Engineer: The target is the anti-sigma factor antagonist from Amycolatopsis, or possibly one domain of it: MTVAVERLGRTVVLVVDGDVDLSTAPELHRAIESALDAGPRRLVVDLTLVRFLNSAGLEVLLAARRRAGQDTDLRLVATTRAVWRPLQVTRLHEELVIHASLPAAIAAPSSTGDEAATGG

The starting nanobody, numbered sequentially along its chain, is: QVKLEESGGGLVQAGGSLRLSCAASGRTDSIDLMGWFRQTPGKERELVAAIGTDDGNTHYADSVKGRFTISRDNAKSTVYLQMNSLKPEDTAVYYCAANLDFSIDWYWGPGTQVTVSS

In silico complex, binder last:
């Protein structure tokens, strides 16, 4: 598993490539914590190249949501069954802001303004 | 508080080039990102390219990588989109856009038509 860090203004993008499991989740967690320490307005975790995501990976994403709070707009990019299915089964897709592409994740308005209508 | 004015659209043959310009005025010190979106009939507006105003970092949609280049003139708060090797699929209304650090919305230009004939 690799994590590439890209910056675009006050947006940080983490491009995750590989499997996210018990052995690799600590590396993903460290990358997310380092990105959040920089204080970005928007953090995008791009999971497009993730081929496997288990409960260890899901726990990292939930911890990221908690850590981001209201200070950082955390967004995911998820397009594949390998990522979407675990998010749906655990219902974390209801707590996380998910986009179908990196351009969409960058372009969307702030989640605090617009995205509350569908889940209550 | 931010106004965007676009220029450079038009008709061009496939394989040709165009350069779009976008001048930002008003409270430009709050702009975090500037970029170009495009919209074709029946589709939603999509991000084509973006540039960070402080760091100069860029992002491109996969469909335009290697053909389009976004750049910025810091002195005039102007952003350019150089479009090379144009294809009929690039035909769209192109919008300049700005995203502010503290805004939930993008500020939009009026749009300029780009038409690529086969």
């Amino acid at each position: 598993m690799t994590v590439a860090v890209e910056r675009l203004g006050r947006t940080v993008v983490l491009v995750v490539d590989g499997d996210v499991d018990l052995s690799t989740a600590p590396e993903l967690h460290r990358a997310i914590e380092s990105a959040l320490d920089a204080g970005p307005r928007r953090l995008v975790v791009d999971l497009t190249l993730v081929r496997f995501l288990n409960s260890a990976g899901l726990e990292v994403l939930l911890a990221a949501r908690r850590r981001a709070g209201q200070d950082t707009d955390l967004r995911l990019v998820a397009t594949t069954r390998a990522v979407w299915r675990p998010l749906q089964v655990t219902r974390l897709h209801e707590e996380l802001v998910i986009h179908a592409s990196l351009p969409a994740a960058i372009a969307a308005p702030s989640s605090t303004g617009d995205e509350a209508a569908t889940g209550g | 508080q931010v106004k965007l004015e676009e220029s450079g659209g038009g008709l061009v043959q496939a394989g040709g080039s165009l350069r779009l310009s976008c001048a930002a005025s008003g409270r430009t010190d709050s702009i975090d990102l500037m970029g170009w979106f495009r919209q074709t009939p029946g589709k939603e507006r999509e991000l084509v390219a973006a540039i960070g105003t402080d760091d100069g970092n860029t992002h491109y949609a996969d469909s335009v990588k290697g053909r389009f280049t976004i750049s910025r003139d810091n002195a005039k708060s102007t952003v350019y989109l150089q479009m090379n090797s144009l294809k009929p699929e690039d035909t769209a209304v192109y919008y300049c856009a700005a995203n502010l650090d503290f805004s939930i919305d993008w500020y939009w230009g009026p749009g300029t038509q780009v038409t690529v004939s086969s």

Analyst: All structures and binding outcomes here come from predictions of the complex, not from measurements.

Engineer: Does A50K/I51V make the nanobody bind the target better?

Analyst: No, it is predicted to bind far worse. Ala50 and Ile51 in CDR2 only graze the target's Leu8, and the variant has no reliable placement on the target. A long, charged lysine may fit poorly beside that leucine, though the valine could also contribute. The starting design stays the baseline.

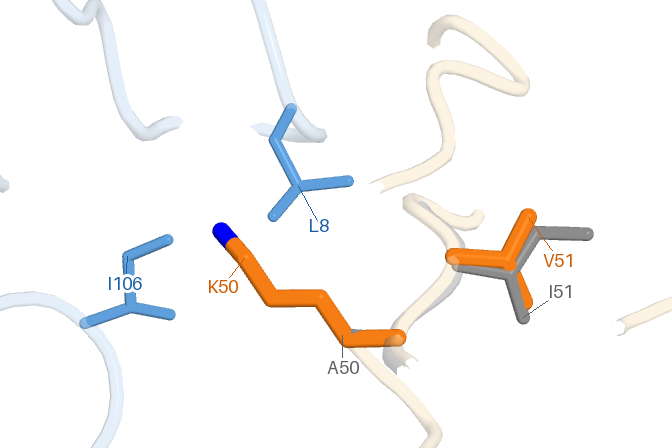
A50K/I51V is overlaid on the earlier pose near target Leu8 and Ile106, with old side chains gray, new ones orange and target residues blue. Dashes in these pictures mark polar contacts in a single prediction; the discussion ignores those that don't recur across predictions.

Engineer: Does D32W/W106F retain, exceed or fall short of the baseline's binding?

Analyst: It falls far short in the prediction. Asp32 in CDR1 rests against target Gly9 and Arg10 and hydrogen-bonds to the Arg10 backbone. Trp106 in CDR3 lies against target Ala107 and bonds to its backbone. No dependable complex emerges, perhaps because tryptophan crowds the first site or phenylalanine lacks the ring NH for the second.

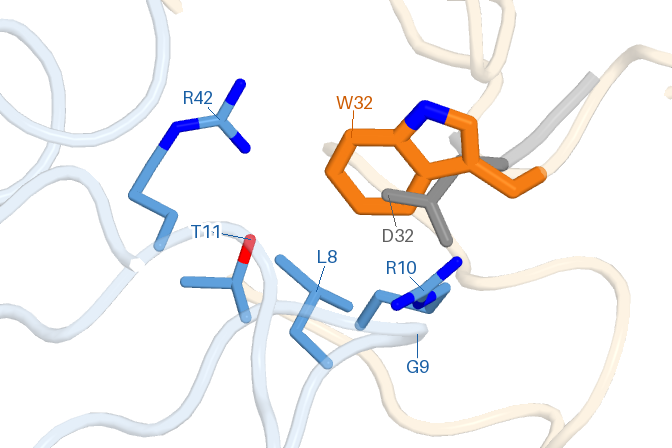
D32W is overlaid on the earlier pose near target Gly9, Arg10 and Arg42.

Engineer: Is binding better after N99Y/F102P, or not?

Analyst: Better, as modelled. In CDR3, Asn99 only brushes target Arg42, whereas Tyr99 settles against it. Phe102 has no consistent contact, and Pro102 lightly meets target Arg41. New salt bridges join the binder's Asp32 to Arg42 and its Asp101 to Arg41, while its Ile104 gains a backbone-to-backbone hydrogen bond with target Ser110. Proline may help hold the loop in a suitable shape, but neither change is isolated. Both enter the new baseline.

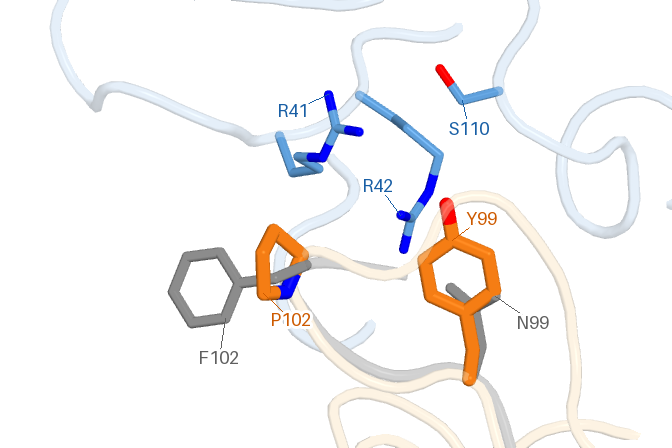
N99Y/F102P is shown with target Arg41, Arg42 and Ser110.

Engineer: Does I104S/W106A undermine what the baseline does well?

Analyst: Yes, predicted binding drops sharply. Besides its backbone bond, Ile104 leans on target Ser110 and Ala117, while Trp106 covers target Ala107. The variant cannot be placed with confidence. Shrinking both CDR3 side chains removes much nonpolar surface, which plausibly leaves the loop too little to hold on with.

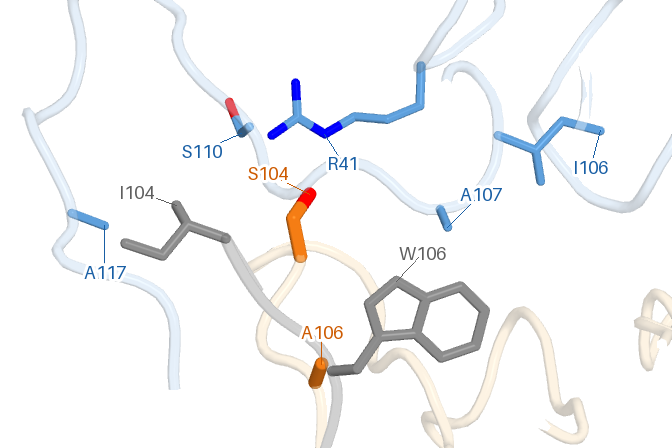
I104S/W106A is overlaid on the earlier pose near target Ala107, Ser110 and Ala117.

Engineer: Does I51L/Y99H improve binding?

Analyst: No, the computed binding is much weaker, with no trustworthy arrangement. Ile51 has only a glancing contact with target Leu8, and Tyr99 lies against target Arg42. Histidine might be a poorer partner for arginine, or leucine might disturb the base of CDR2. The contacts do not settle which.

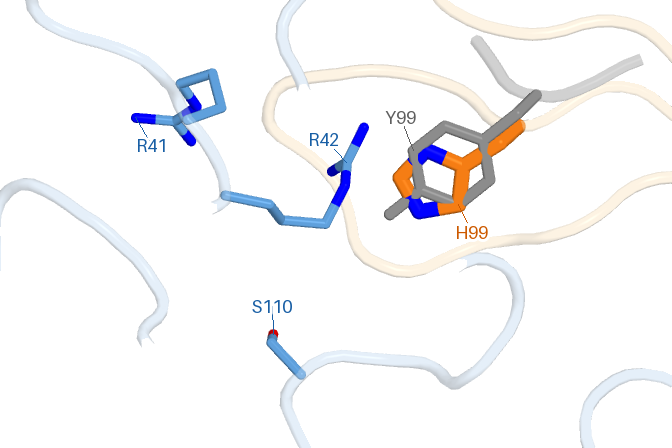
Y99H is shown with target Arg41, Arg42 and Ser110.

Engineer: Does N57Y/I104W match, beat or trail the baseline?

Analyst: It is predicted to trail badly. Asn57 in CDR2 hydrogen-bonds to the backbone of target Arg7 and nestles against Arg7 and Leu8. Ile104 sits by target Ser110 and Ala117. With large rings at both positions, no convincing complex forms, so either site may lack room.

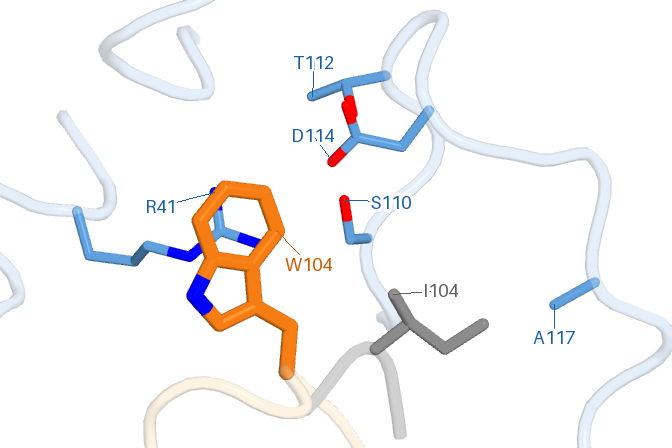
I104W is overlaid on the earlier pose near target Arg41, Ser110 and Ala117.

Engineer: Is binding any better with L33M/N57Y?

Analyst: No, it is expected to be far worse, and the binding position is unresolved. Leu33 in CDR1 makes a hydrophobic contact with target Leu8, which methionine could in principle keep. Tyr57 recurs, so I suspect the loss of the compact amide that bonds to the target's Arg7 backbone, though that change is never made alone.

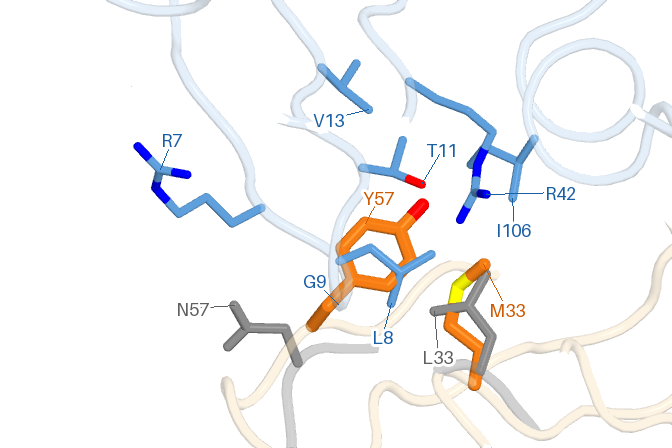
L33M/N57Y is overlaid on the earlier pose near target Arg7, Leu8 and Gly9.

Engineer: Does D32E/S103Y weaken the baseline's hold on the target?

Analyst: Yes, severely, according to the prediction, which finds no reliable fit. Glutamate keeps the charge of Asp32, but its extra length may spoil the reach to both the target's Arg10 backbone and Arg42. Ser103 in CDR3 just skims target Arg41, and tyrosine could crowd that spot.

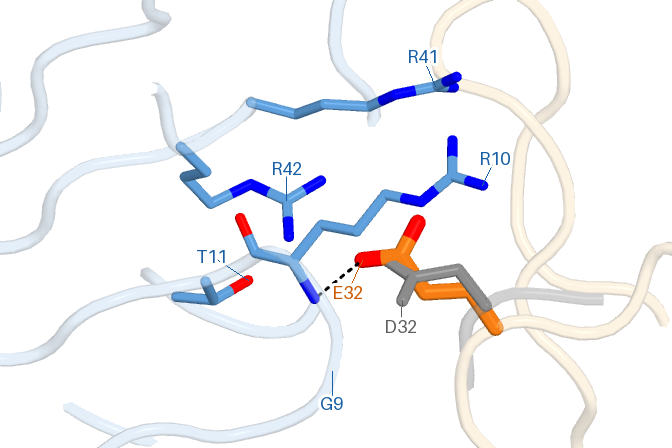
D32E is shown with target Gly9, Arg10 and Arg42.

Engineer: Does D32N/D101Y make it bind better?

Analyst: No, modelled binding is far worse. Asp32 forms a salt bridge with target Arg42, and Asp101 forms them with target Arg10 and Arg41. Neither replacement is charged, and the variant has no clear placement. This arginine-rich patch probably favors acidic partners.

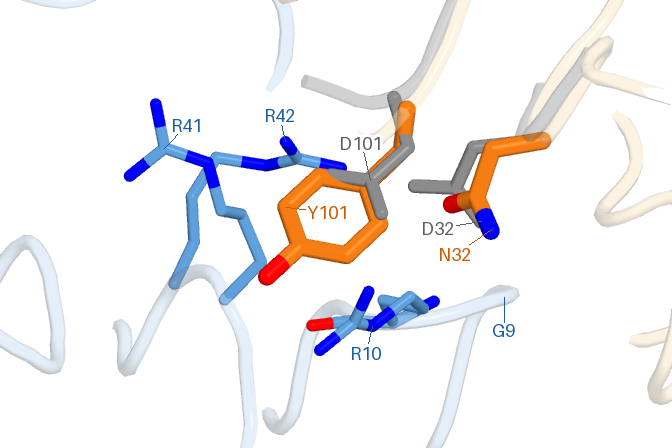
D32N/D101Y is overlaid on the earlier pose near target Arg10, Arg41 and Arg42.

Engineer: Does G52L/D101N keep, exceed or fall below the baseline's binding?

Analyst: It falls far below in the prediction, with no credible pose. Gly52 in CDR2 lightly touches target Leu8 and Gly9, where a leucine side chain might not fit. Asn101 keeps the shape of aspartate but lacks the charge that pairs with target Arg10 and Arg41. Either could account for it.

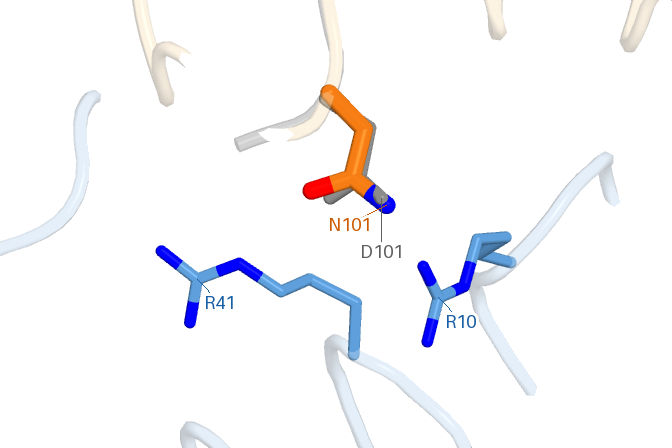
D101N is overlaid on the earlier pose near target Arg10 and Arg41.

Engineer: Is binding better after L33I/D101A?

Analyst: No, it is computed to be much worse. Isoleucine keeps position 33 hydrophobic for target Leu8, but alanine cannot replace the salt bridges of Asp101. The complex is left uncertain. The lost charge seems the likelier cause, although the different branching of isoleucine may matter too.

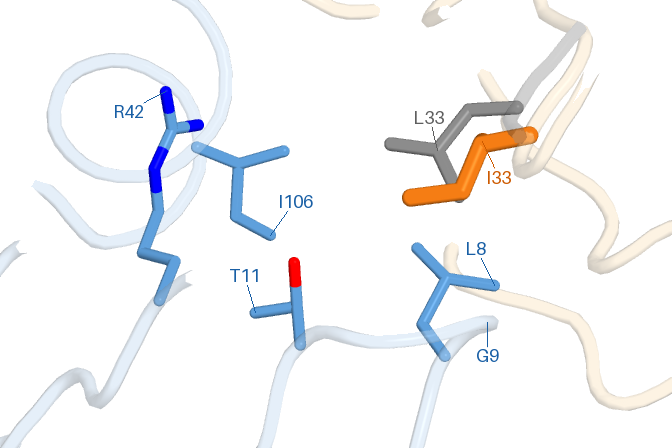
L33I is shown with target Leu8, Gly9 and Thr11.

Engineer: Does D32E/D101N undercut the baseline?

Analyst: Yes, predicted binding suffers heavily, and no dependable pose appears. These conservative changes lengthen the acid facing target Arg42 and neutralize the one facing target Arg10 and Arg41. The result suggests that close chemical resemblance is not enough for at least one of them.

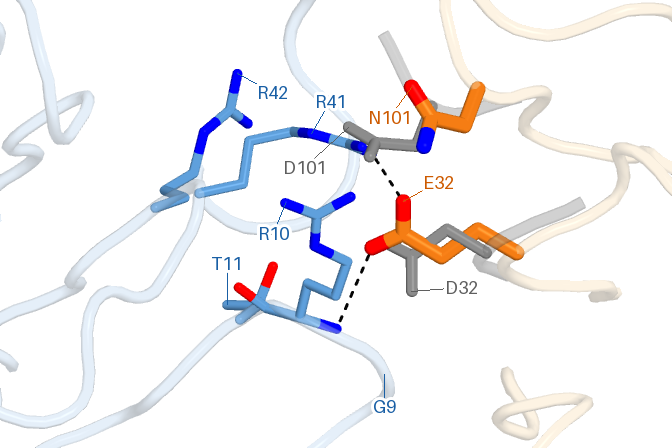
D32E/D101N is shown with target Arg10, Arg41 and Arg42.

Engineer: Does D55S/D101Q strengthen binding?

Analyst: No, it is expected to weaken greatly, with no well-defined complex. Asp55 in CDR2 hydrogen-bonds to the backbone of target Gly9, which the shorter serine may not reach. Glutamine at 101 can hydrogen-bond but cannot form salt bridges with the target's arginines.

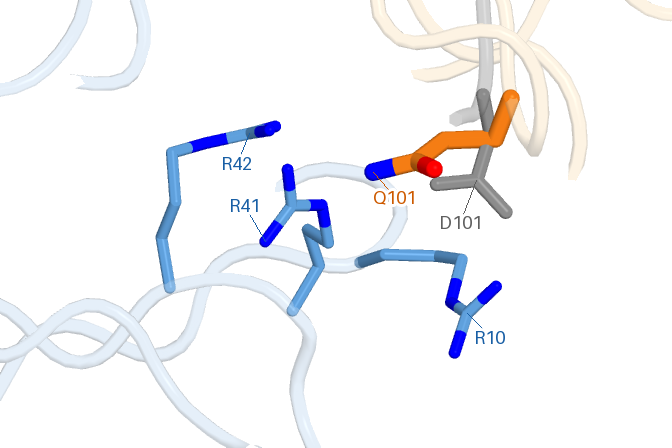
D101Q is overlaid on the earlier pose near target Arg10, Arg41 and Arg42.

Engineer: Does L33Y/I104S retain, surpass or fall short of the baseline's binding?

Analyst: It falls far short as modelled, and its position on the target is unclear. Tyrosine puts a bulky ring where Leu33 meets target Leu8. Serine could keep the backbone bond of Ile104 to target Ser110, but offers less surface toward Ala117. Crowding, lost contact or both may be responsible.

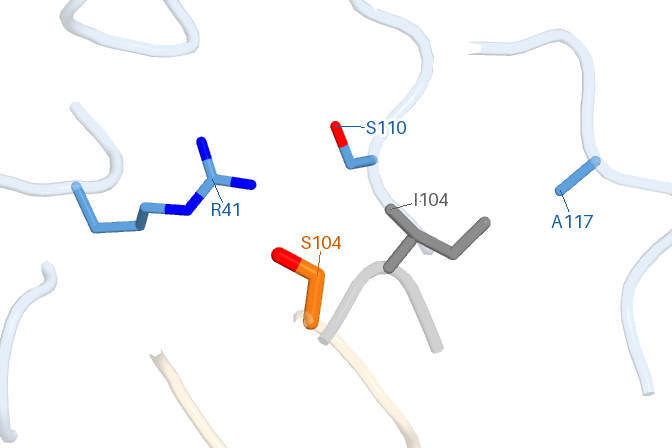
I104S is overlaid on the earlier pose near target Arg41, Ser110 and Ala117.

Engineer: Is binding better after L33I/D105S, or not?

Analyst: Not better; it is predicted to be worse. Ile33 still rests on target Leu8, but Ser105 in CDR3 only grazes target Pro109, which Asp105 lies against. The binder's Ala50 moves onto Leu8, and its Tyr99 gains a hydrogen bond to target Arg42. However, binder Asp55 loses its bond to the Gly9 backbone, and Asn57 loses its close fit against Arg7 and Leu8. Those CDR2 losses seem to outweigh the gains.

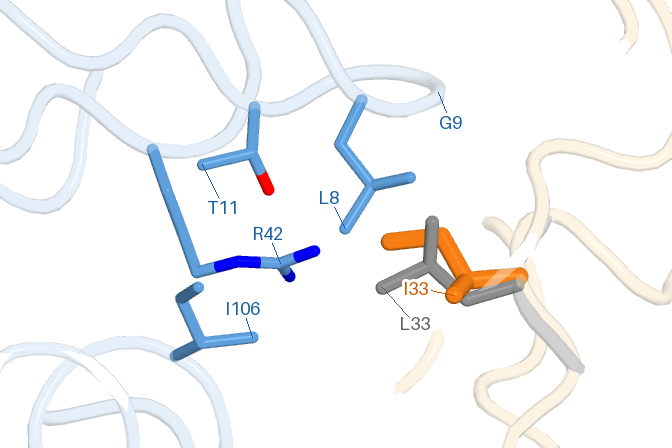
L33I is shown with target Leu8, Gly9 and Arg42.

Engineer: Does Y99Q/D105P undermine what the baseline does well?

Analyst: No, it builds on it, with a large predicted gain. Gln99 gives up the tyrosine's contact with target Arg42, and Pro105 only brushes target Pro109, Thr112, Gly113 and Glu115. The pose shifts, however. The binder's Pro102 now presses against target Arg41 and Arg42 and hydrogen-bonds to Arg42 through its backbone. The Asp32 salt bridge to Arg42 and the Ile104 backbone bond to Ser110 disappear.

The new side chains touch so little that the benefit is probably indirect, perhaps from reshaping CDR3. Neither can take sole credit, and both carry into the new baseline.

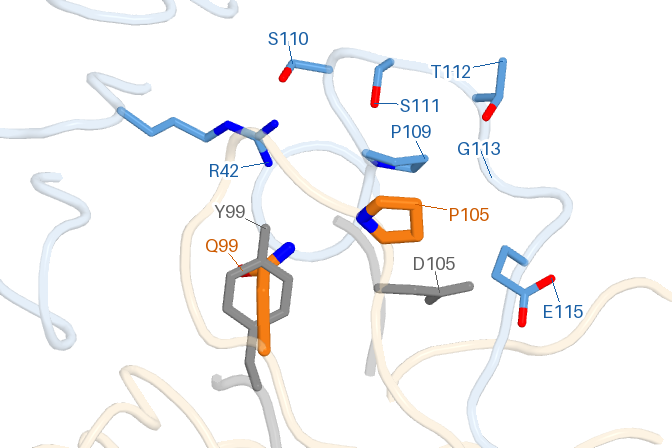
Y99Q/D105P is shown with target Arg42, Pro109, Thr112, Gly113 and Glu115.

Engineer: Does L33G/D101T make the nanobody bind better?

Analyst: No, it is predicted to bind far worse, with no reliable placement. Glycine removes the side chain that meets target Leu8. Threonine cannot supply the salt bridges that Asp101 still makes with target Arg10 and Arg41 in the shifted pose.

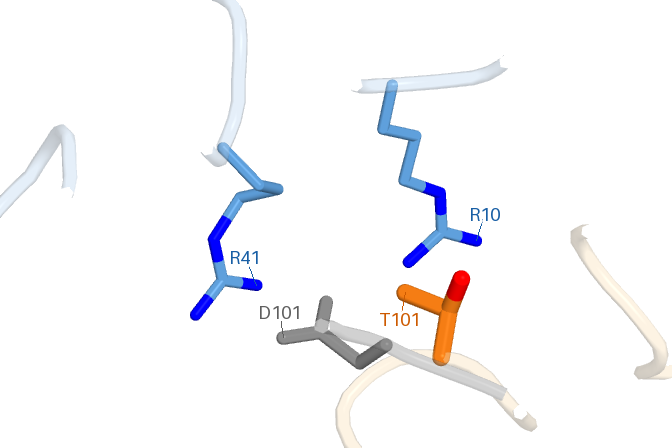
D101T is overlaid on the earlier pose near target Arg10 and Arg41.

Engineer: Which design comes out best overall?

Analyst: The one carrying N99Q/F102P/D105P relative to the start. Its predicted binding is far better, though the modelled interface is only moderately certain. Its sequence is: QVKLEESGGGLVQAGGSLRLSCAASGRTDSIDLMGWFRQTPGKERELVAAIGTDDGNTHYADSVKGRFTISRDNAKSTVYLQMNSLKPEDTAVYYCAAQLDPSIPWYWGPGTQVTVSS

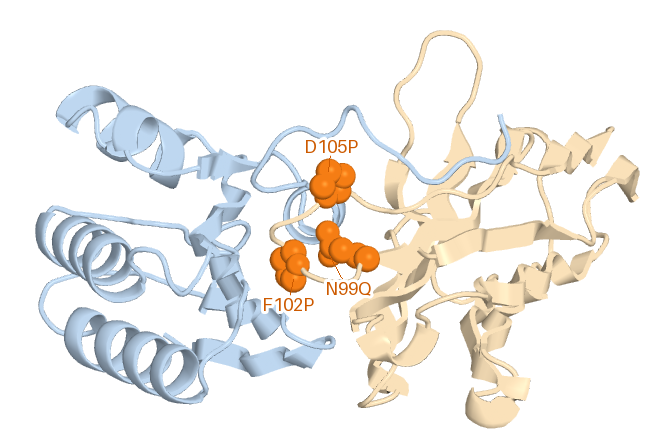
The whole final complex shows the target in pale blue, the binder in pale orange and side chains that differ from the start as orange spheres.

Engineer: What does this target want from a binder?

Analyst: The predictions favor an acid at binder position 101, facing target Arg10 and Arg41. Every design that replaces Asp101 fares far worse, although each has a second change. Along the target's Arg7 to Arg10 stretch, they favor short polar side chains that bond to the backbone, namely Asp32, Asp55 and Asn57, with Leu33 against target Leu8.

The target's helix, from Leu102 to Ala107, takes hydrophobic or aromatic partners in the binder's Phe37, Leu47, His59 and Trp106, the last also bonding to the Ala107 backbone. In CDR3, the favored combination is Gln99 with Pro102 and Pro105. Pro102 meets target Arg41 and Arg42, and the backbone of Ser103 bonds to target Ser110. Framework Trp108 rests on target Ala116.

The predictions argue against neutralizing Asp101, lengthening Asp32, adding bulk near target Leu8, or replacing Ile104 and Trp106. Since all changes come in pairs, these cautions are inferences about individual positions.